Side-chain swaps in a nanobody modelled against UPF0254 protein CFE53_06690

The binder, a 122-residue nanobody, covers a surface of UPF0254 protein CFE53_06690 made up of a helix face, a neighboring strand and a short loop. Hydrophobic side chains there lie among charged ones. All structures and binding effects described here come from computation, not measurement.

Target sequence, possibly one domain of the protein: MLSVATAECFTHGKIGVILHKMAMGHEDVKRCPYYSIFNNNIYVIASMFLPQKDVIECILDIKLPPPDYKYRYAKVYNEKNDLKVAYLIAKGLKDKLGCNIAIGTTAGVGRGGICILTDSRRYLFTTDVYGNVLTGENLVERSKDGLYKTLNKLAEILSNEYGIRA

Starting nanobody: QVQLQESGGGLVQAGGSLRLSCAVSGSVSSIVDLGWYRQAPGKQREFVASIGVNGFTRYRDSVKGRFTISRDNAKNTVYLQMNSLKPEDTAVYYCNADDFPSSSGYEIRAYWGQGTQVTVSS

Folding the sequences together gives this model.
Amino acid sequence: MLSVATAECFTHGKIGVILHKMAMGHEDVKRCPYYSIFNNNIYVIASMFLPQKDVIECILDIKLPPPDYKYRYAKVYNEKNDLKVAYLIAKGLKDKLGCNIAIGTTAGVGRGGICILTDSRRYLFTTDVYGNVLTGENLVERSKDGLYKTLNKLAEILSNEYGIRA
Amino acid sequence: QVQLQESGGGLVQAGGSLRLSCAVSGSVSSIVDLGWYRQAPGKQREFVASIGVNGFTRYRDSVKGRFTISRDNAKNTVYLQMNSLKPEDTAVYYCNADDFPSSSGYEIRAYWGQGTQVTVSS
């Protein structure tokens, strides 16, 4: 059984919560795609929603680049920096907790960044949706796309890298 | 393409010291993190310490105050100074580099050395 931890910004903690519910067999997630791959095959050791830069750095013991933009209390990056920040979040999380799989997400201006680190591989990708925290453009759709792409990618990883079958 | 070669392992008494070295060669300009991990028999590989490109260091809680990571950029070498060694520090120590190529944007490559044995006797 594989340990999973998440530290999320633009996906609002939904990845970790949904993974936990599927892993535990909660009734309200049995219709979700890939339920059988996650049920009894993973356990979620931590799920975090961390939108503030200083708190991310403190909790995960990492150093993030300066934000590209200022917007209220949020860290806001361009897409290139979102990818780097997602990696740093996932790396700090995995190093700190010793989990098999760590997931980090963040999105400012652009398609966002999602990083999945496993025992053997590093996966870095964006959503398919351009969004912009500064204007409010496409935030809901980008967050939803990020959730679905992450779950789909994780199911592929469990099958291909860990040999888990539905 | 990055190559990592560890050295400096050995047998030491509890309370003693060792200094591990990791020589890094190849295309080193896009490395974003250099670190040490360890694996004891029958256990999962665990994080020990790392140093980022900006010089920011991180440590596993159980080694803080005893271990110091440092980097010599001129030699492309990372060091792990291990003081006050305990039997539970016995493991194979691996050097790791994470490479974040700048131009294409989506690939992270992880490189590992062959490992060096550290054995701490009581």

Numbering runs sequentially along each chain, with no antibody scheme. In the starting model, the binder's CDR2 lies against the target loop at Asp61 to Lys63. CDR1 and the framework meet the helix at target Tyr87, Lys91 and Asp95, and CDR3 spans the helix and strand residues Arg122 and Leu124. Every swap is in the binder, and each step is compared with the running best.

Step 1. Y106S+A110L is computed to be strongly unfavorable. In CDR3, Tyr106 hydrogen-bonds to target Glu79 and Arg111 and packs on Leu83 and Thr126, while Ala110 rests on target Arg122. The variant has no reliable pose. Serine lacks tyrosine's reach, which may matter, but the two swaps cannot be separated. The starting design remains the running best.

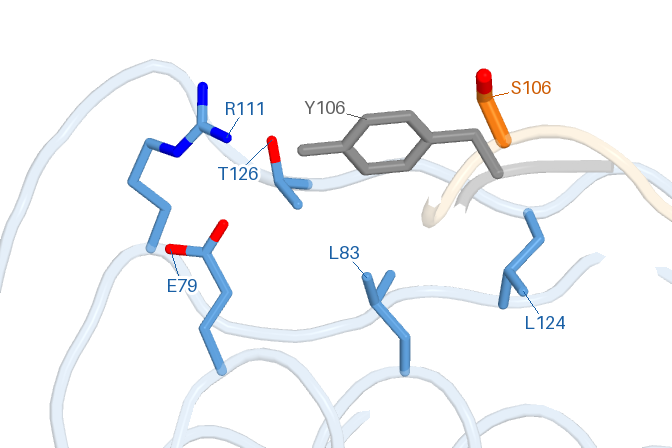
Y106S near target Glu79, Leu83 and Arg111, with the old side chain gray, the new one orange and target residues blue. The close-ups each come from a single predicted structure, whose polar contacts are dashed; only those that persist from model to model count as bonds in the text.

Step 2. D99L+S104P+Y106S comes out ahead in the prediction. Binder Ser106 gives up the tyrosine's contacts and only grazes target Leu124, but Pro104 reaches target Leu83, which the old serine did not. Position 99 has no lasting contact before or after. Elsewhere in CDR3, Pro101 gains packing on target Leu124, Glu107 a salt bridge to target Arg121, and Ile108 a backbone hydrogen bond to target Arg122. The rigid proline may help settle the loop along the strand, and Tyr106 is dispensable in this setting. All three swaps are carried forward.

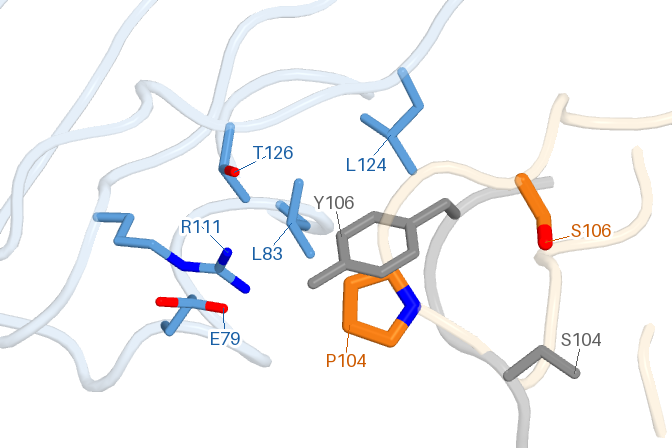
Y106S and S104P near target Leu83, Leu124 and Thr126.

Step 3. I108V+R109E is predicted to boost binding. Binder Val108 loses isoleucine's contact with target Leu124 but still packs on Tyr87 and Arg122 and keeps the backbone bond. Binder Glu107 gains packing on target Tyr123. Position 109 has no steady contact in either form, although reversing its charge might suit the arginine-bearing strand. The contacts do not clearly explain the gain. Both swaps join the running best.

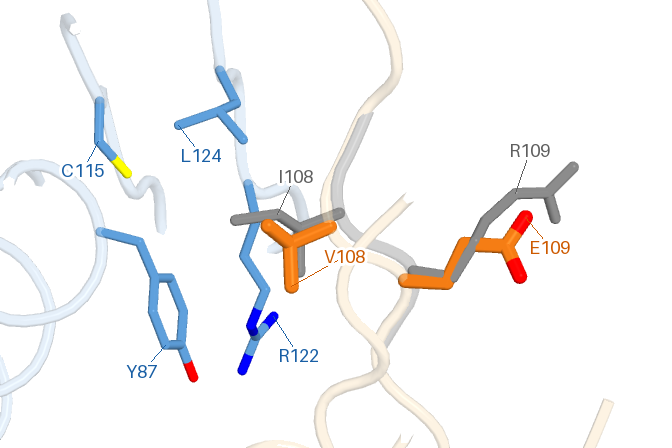
I108V and R109E with target Tyr87, Arg122 and Leu124.

Step 4. The calculation strongly disfavors R58Y+N96L. Arg58 in CDR2 packs on target Asp61 and Ile62 and forms a salt bridge with Asp95, whereas binder Asn96 only brushes target Lys91 and Arg122. No dependable pose emerges. Tyrosine cannot supply the charge that pairs with the aspartate, a plausible cost, and leucine may suit its basic neighbors poorly.

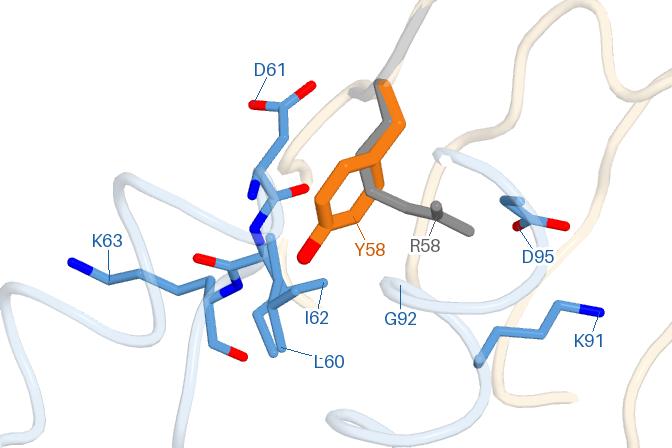
R58Y, laid onto the earlier pose, near target Asp61, Ile62 and Asp95.

Step 5. N54R+P104R is predicted to be highly deleterious. Asn54 in CDR2 makes slight contact with target Lys63, and binder Pro104 packs on target Leu83. The variant cannot be placed with confidence. One arginine may be repelled by the lysine, while the other replaces a rigid, nonpolar contact with a flexible, charged side chain.

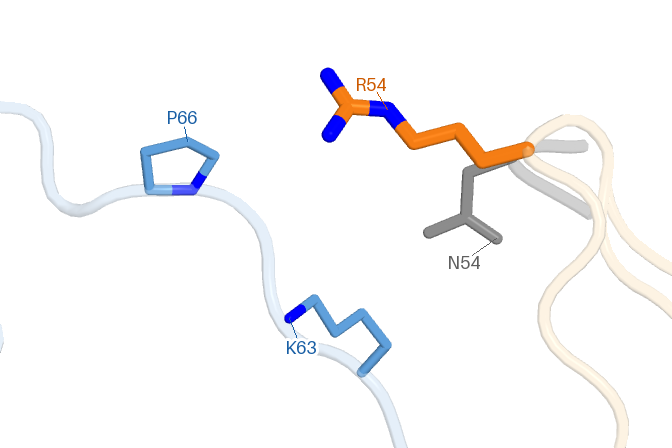
N54R, laid onto the earlier pose, with target Lys63 and Pro66.

Step 6. E107I+A110P comes out far behind in the prediction. Binder Glu107 pairs with target Arg121 and packs on Arg122 and Tyr123, and binder Ala110 also touches that Arg122. The variant's pose is uncertain. Isoleucine cannot form the salt bridge, and proline lacks a backbone NH, so either could disturb the fit along the strand.

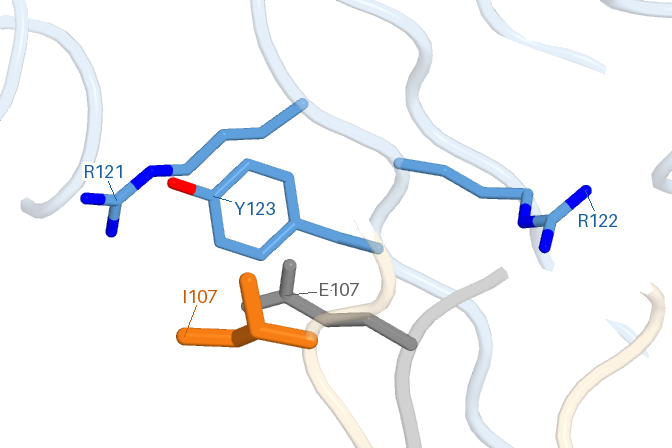
E107I beside target Arg121, Arg122 and Tyr123.

Step 7. F56L+G105A is predicted to diminish binding sharply. Phe56 in CDR2 lies across target Asp61, Ile62 and Lys63, while Gly105 in CDR3 just reaches target Leu124. No trustworthy pose results. Leucine may cover the target loop less well than a flat ring, or CDR3 may need glycine's backbone freedom.

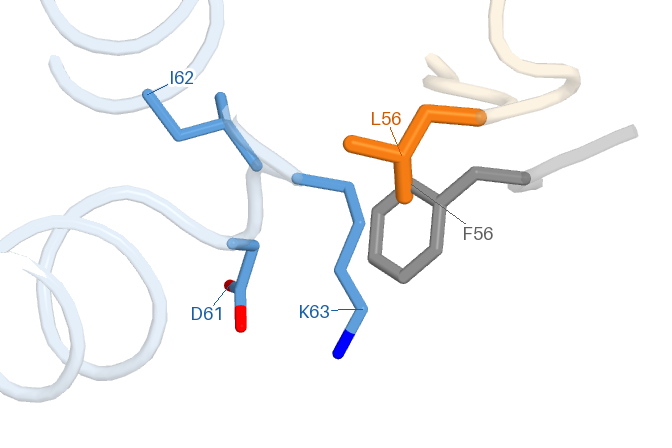
F56L at target Asp61, Ile62 and Lys63.

Step 8. Y59L+G105F is computed to be very unfavorable. Binder Tyr59 and Gly105 make only glancing contact with target Asp61 and Leu124, respectively, yet the variant has no settled pose. Such slight contacts explain little, and an effect on the binder's own loop shapes is possible.

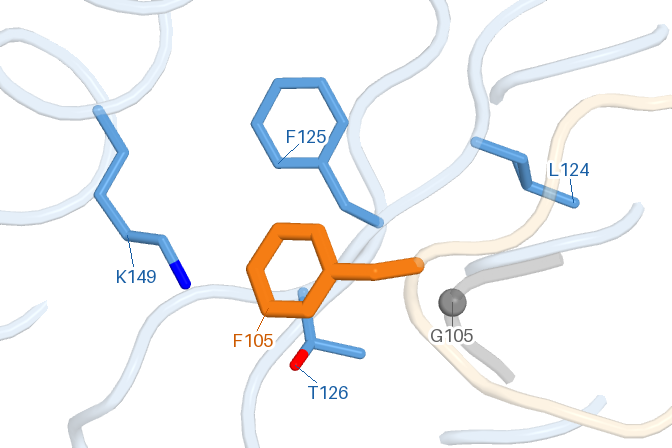
G105F near target Leu124, Phe125 and Thr126.

Step 9. V32E+F100A is heavily disfavored by the calculation. In CDR1, Glu32 packs on target Tyr87 as valine did. Binder Phe100, however, covers target Leu83, Lys84, Tyr87 and Leu124, and alanine holds none of them. Binder Val108 also loses its packing, and new polar contacts to target Lys91 and Lys153 do not compensate. Uncovering this largely nonpolar patch is the likelier cause, though the glutamate may contribute.

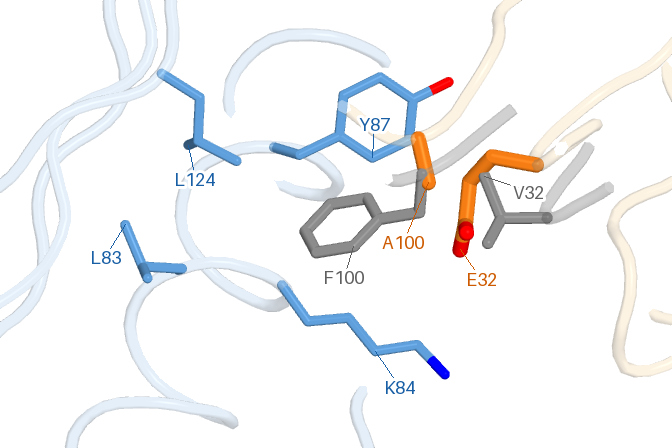
F100A and V32E with target Leu83, Lys84, Tyr87 and Leu124.

Step 10. With D33W+G105L, predicted binding is greatly diminished. Asp33 in CDR1 lightly touches target Tyr87 and Lys91, and binder Gly105 grazes target Leu124. The model finds no convincing pose. Tryptophan removes a negative charge near the lysine, and both swaps add bulk where there may be little room.

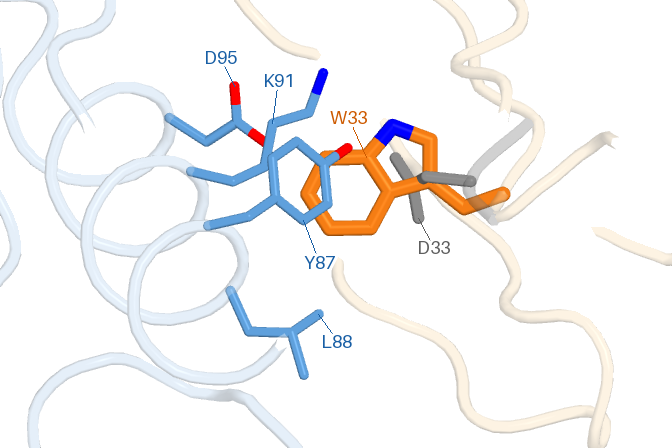
D33W, laid onto the earlier pose, near target Tyr87, Lys91 and Asp95.

Step 11. S102F+A110L is predicted to be beneficial, and the pose shifts. Where binder Ser102 had no steady contact, Phe102 packs on target Lys84, Tyr87, Arg122 and Leu124, much of the patch Phe100 had covered. Binder Leu110 leaves target Arg122 to pack on Ser120 and Arg121, forming a backbone hydrogen bond with Ser120. Binder Phe100 and Pro101 gain backbone hydrogen bonds to target Arg122. In exchange, binder Asp98 leaves target Tyr87, Phe56 leaves target Asp61, and Arg58 nears the like-charged target Lys91. The ring and the added backbone bonds probably outweigh these costs. Both swaps are kept, so the running best now holds both swaps of step 1, whose effect evidently depends on the surrounding loop.

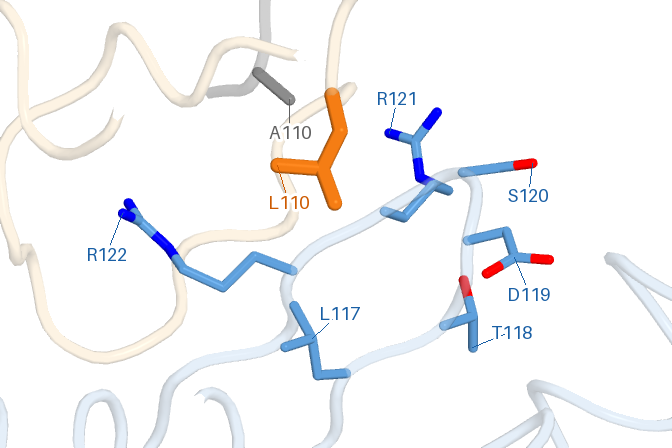
A110L near target Ser120, Arg121 and Arg122.

Step 12. In the prediction, F102K+G105L falls well behind. Binder Lys102 retains none of the ring's contacts, perhaps because its charge suits a site flanked by target Lys84 and Arg122 poorly. Binder Leu105 packs on target Leu83 and Phe125 but loses the backbone bond that glycine now makes with Leu124. Binder Phe100 and Pro101 lose their bonds to target Arg122, although Leu99 gains one.

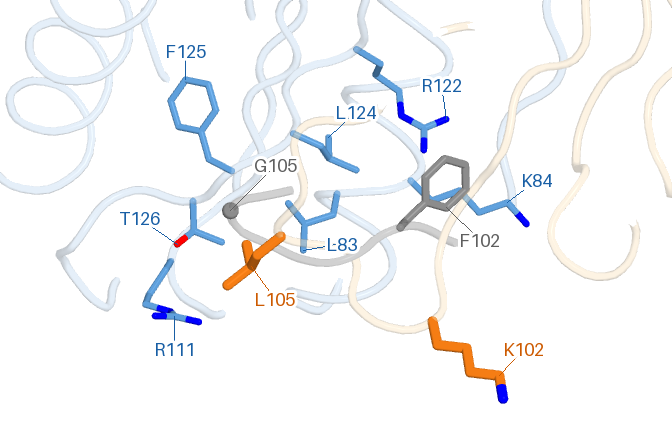
G105L and F102K with target Leu83, Lys84, Arg122, Leu124 and Phe125.

Step 13. V32E+P101I is predicted to be markedly deleterious. Binder Glu32 loses valine's packing on target Tyr87. Binder Ile101 keeps the backbone bond to target Arg122, but Phe100 loses its own, and Asp98 moves from that arginine to target Tyr87 and Lys91. Proline may help hold CDR3 in shape, though V32E also features in step 9 and could share the blame.

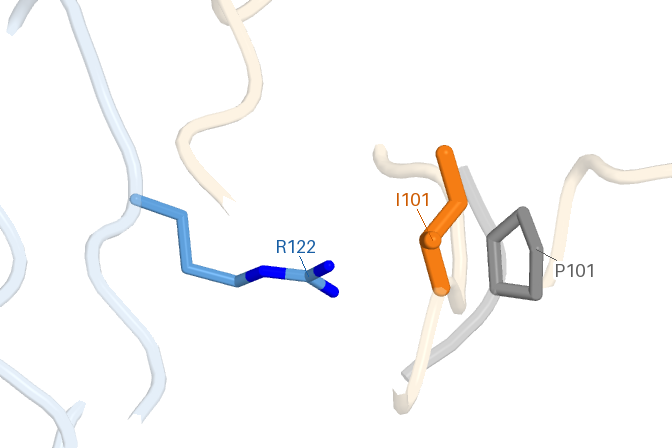
P101I next to target Arg122.

Step 14. F56E+R58K+V108E is computed to be strongly unfavorable. Binder Glu56 merely skims target Lys63, giving up the ring's packing there and on Ile62. Binder Lys58 keeps the salt bridge to target Asp95 and bonds to the Asp61 backbone but leaves Ile62. Binder Glu108 preserves valine's contacts with target Arg122. Elsewhere, binder Val32 loses target Tyr87, and Asp33 loses its salt bridge to target Lys91. Poorer coverage of the target loop is a plausible cause, but no swap is isolated.

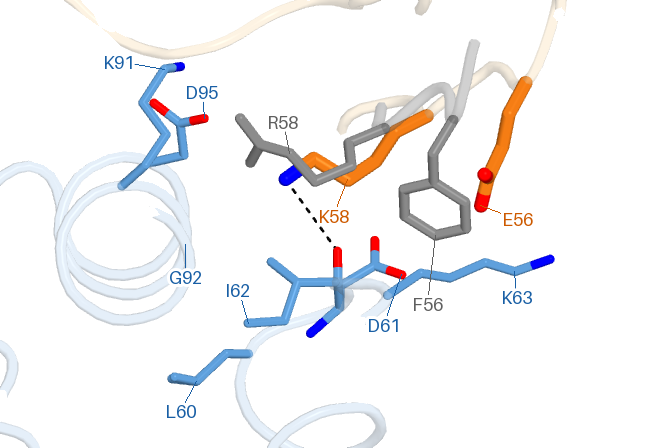
R58K and F56E with target Asp61, Ile62, Lys63 and Asp95.

Step 15. N54D+D98V+L110T is disfavored by the calculation by a wide margin. Binder Asn54 only brushes target Lys84, Asp98 forms a salt bridge with target Arg122, and Leu110 lies along target Ser120 and Arg121. The variant lacks a reliable pose. Valine cannot pair with the arginine, and threonine offers less nonpolar surface, so either may weaken the predicted hold on the strand.

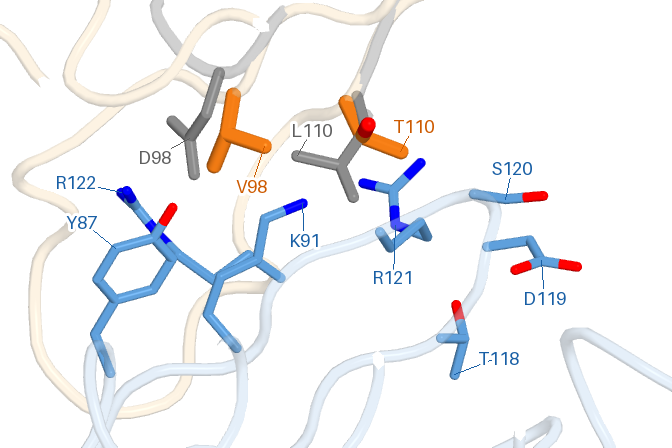
L110T and D98V, laid onto the earlier pose, near target Lys91, Ser120, Arg121 and Arg122.

The overall best is the design from step 11, D99L+S102F+S104P+Y106S+I108V+R109E+A110L, with every swap in CDR3. It comes out far ahead of the start in the prediction, and its interface is modelled with confidence.

Final sequence: QVQLQESGGGLVQAGGSLRLSCAVSGSVSSIVDLGWYRQAPGKQREFVASIGVNGFTRYRDSVKGRFTISRDNAKNTVYLQMNSLKPEDTAVYYCNADLFPFSPGSEVELYWGQGTQVTVSS

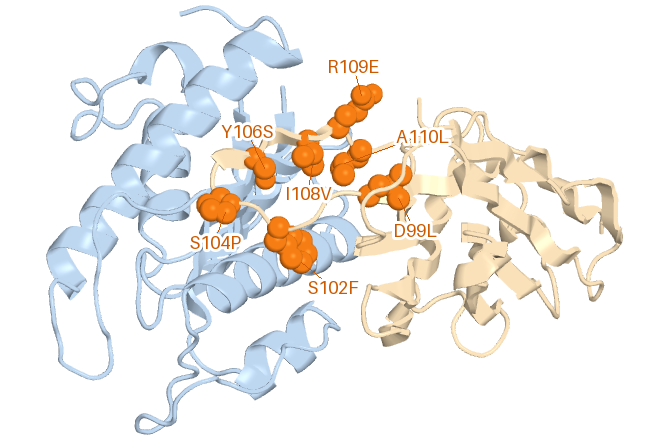
The final complex, with the target pale blue, the binder pale orange and side chains that differ from the start as orange spheres.

For this target, the predictions favor a CDR3 that runs along Ser120 to Leu124, bonding to the target backbone through binder Gly105, Ser106, Val108 and Leu110. They favor an aromatic ring over the patch around target Lys84, Tyr87 and Leu124, supplied by binder Phe102, with Pro104 on target Leu83 and Val32 on target Tyr87. Acidic side chains at binder positions 33, 98 and 107 meet target Lys91, Arg122 and Lys153, respectively. Binder Phe56 covers target Ile62 and Lys63, while Arg58, Tyr37 and Phe47 gather around target Asp95.

The predictions argue against removing the ring that covers the central patch, replacing binder Phe56 or the prolines at 101 and 104, and making the acidic positions nonpolar. Every variant with a side chain at binder position 105 also fares badly. Because all swaps were made in combination, these preferences for single positions remain inferences.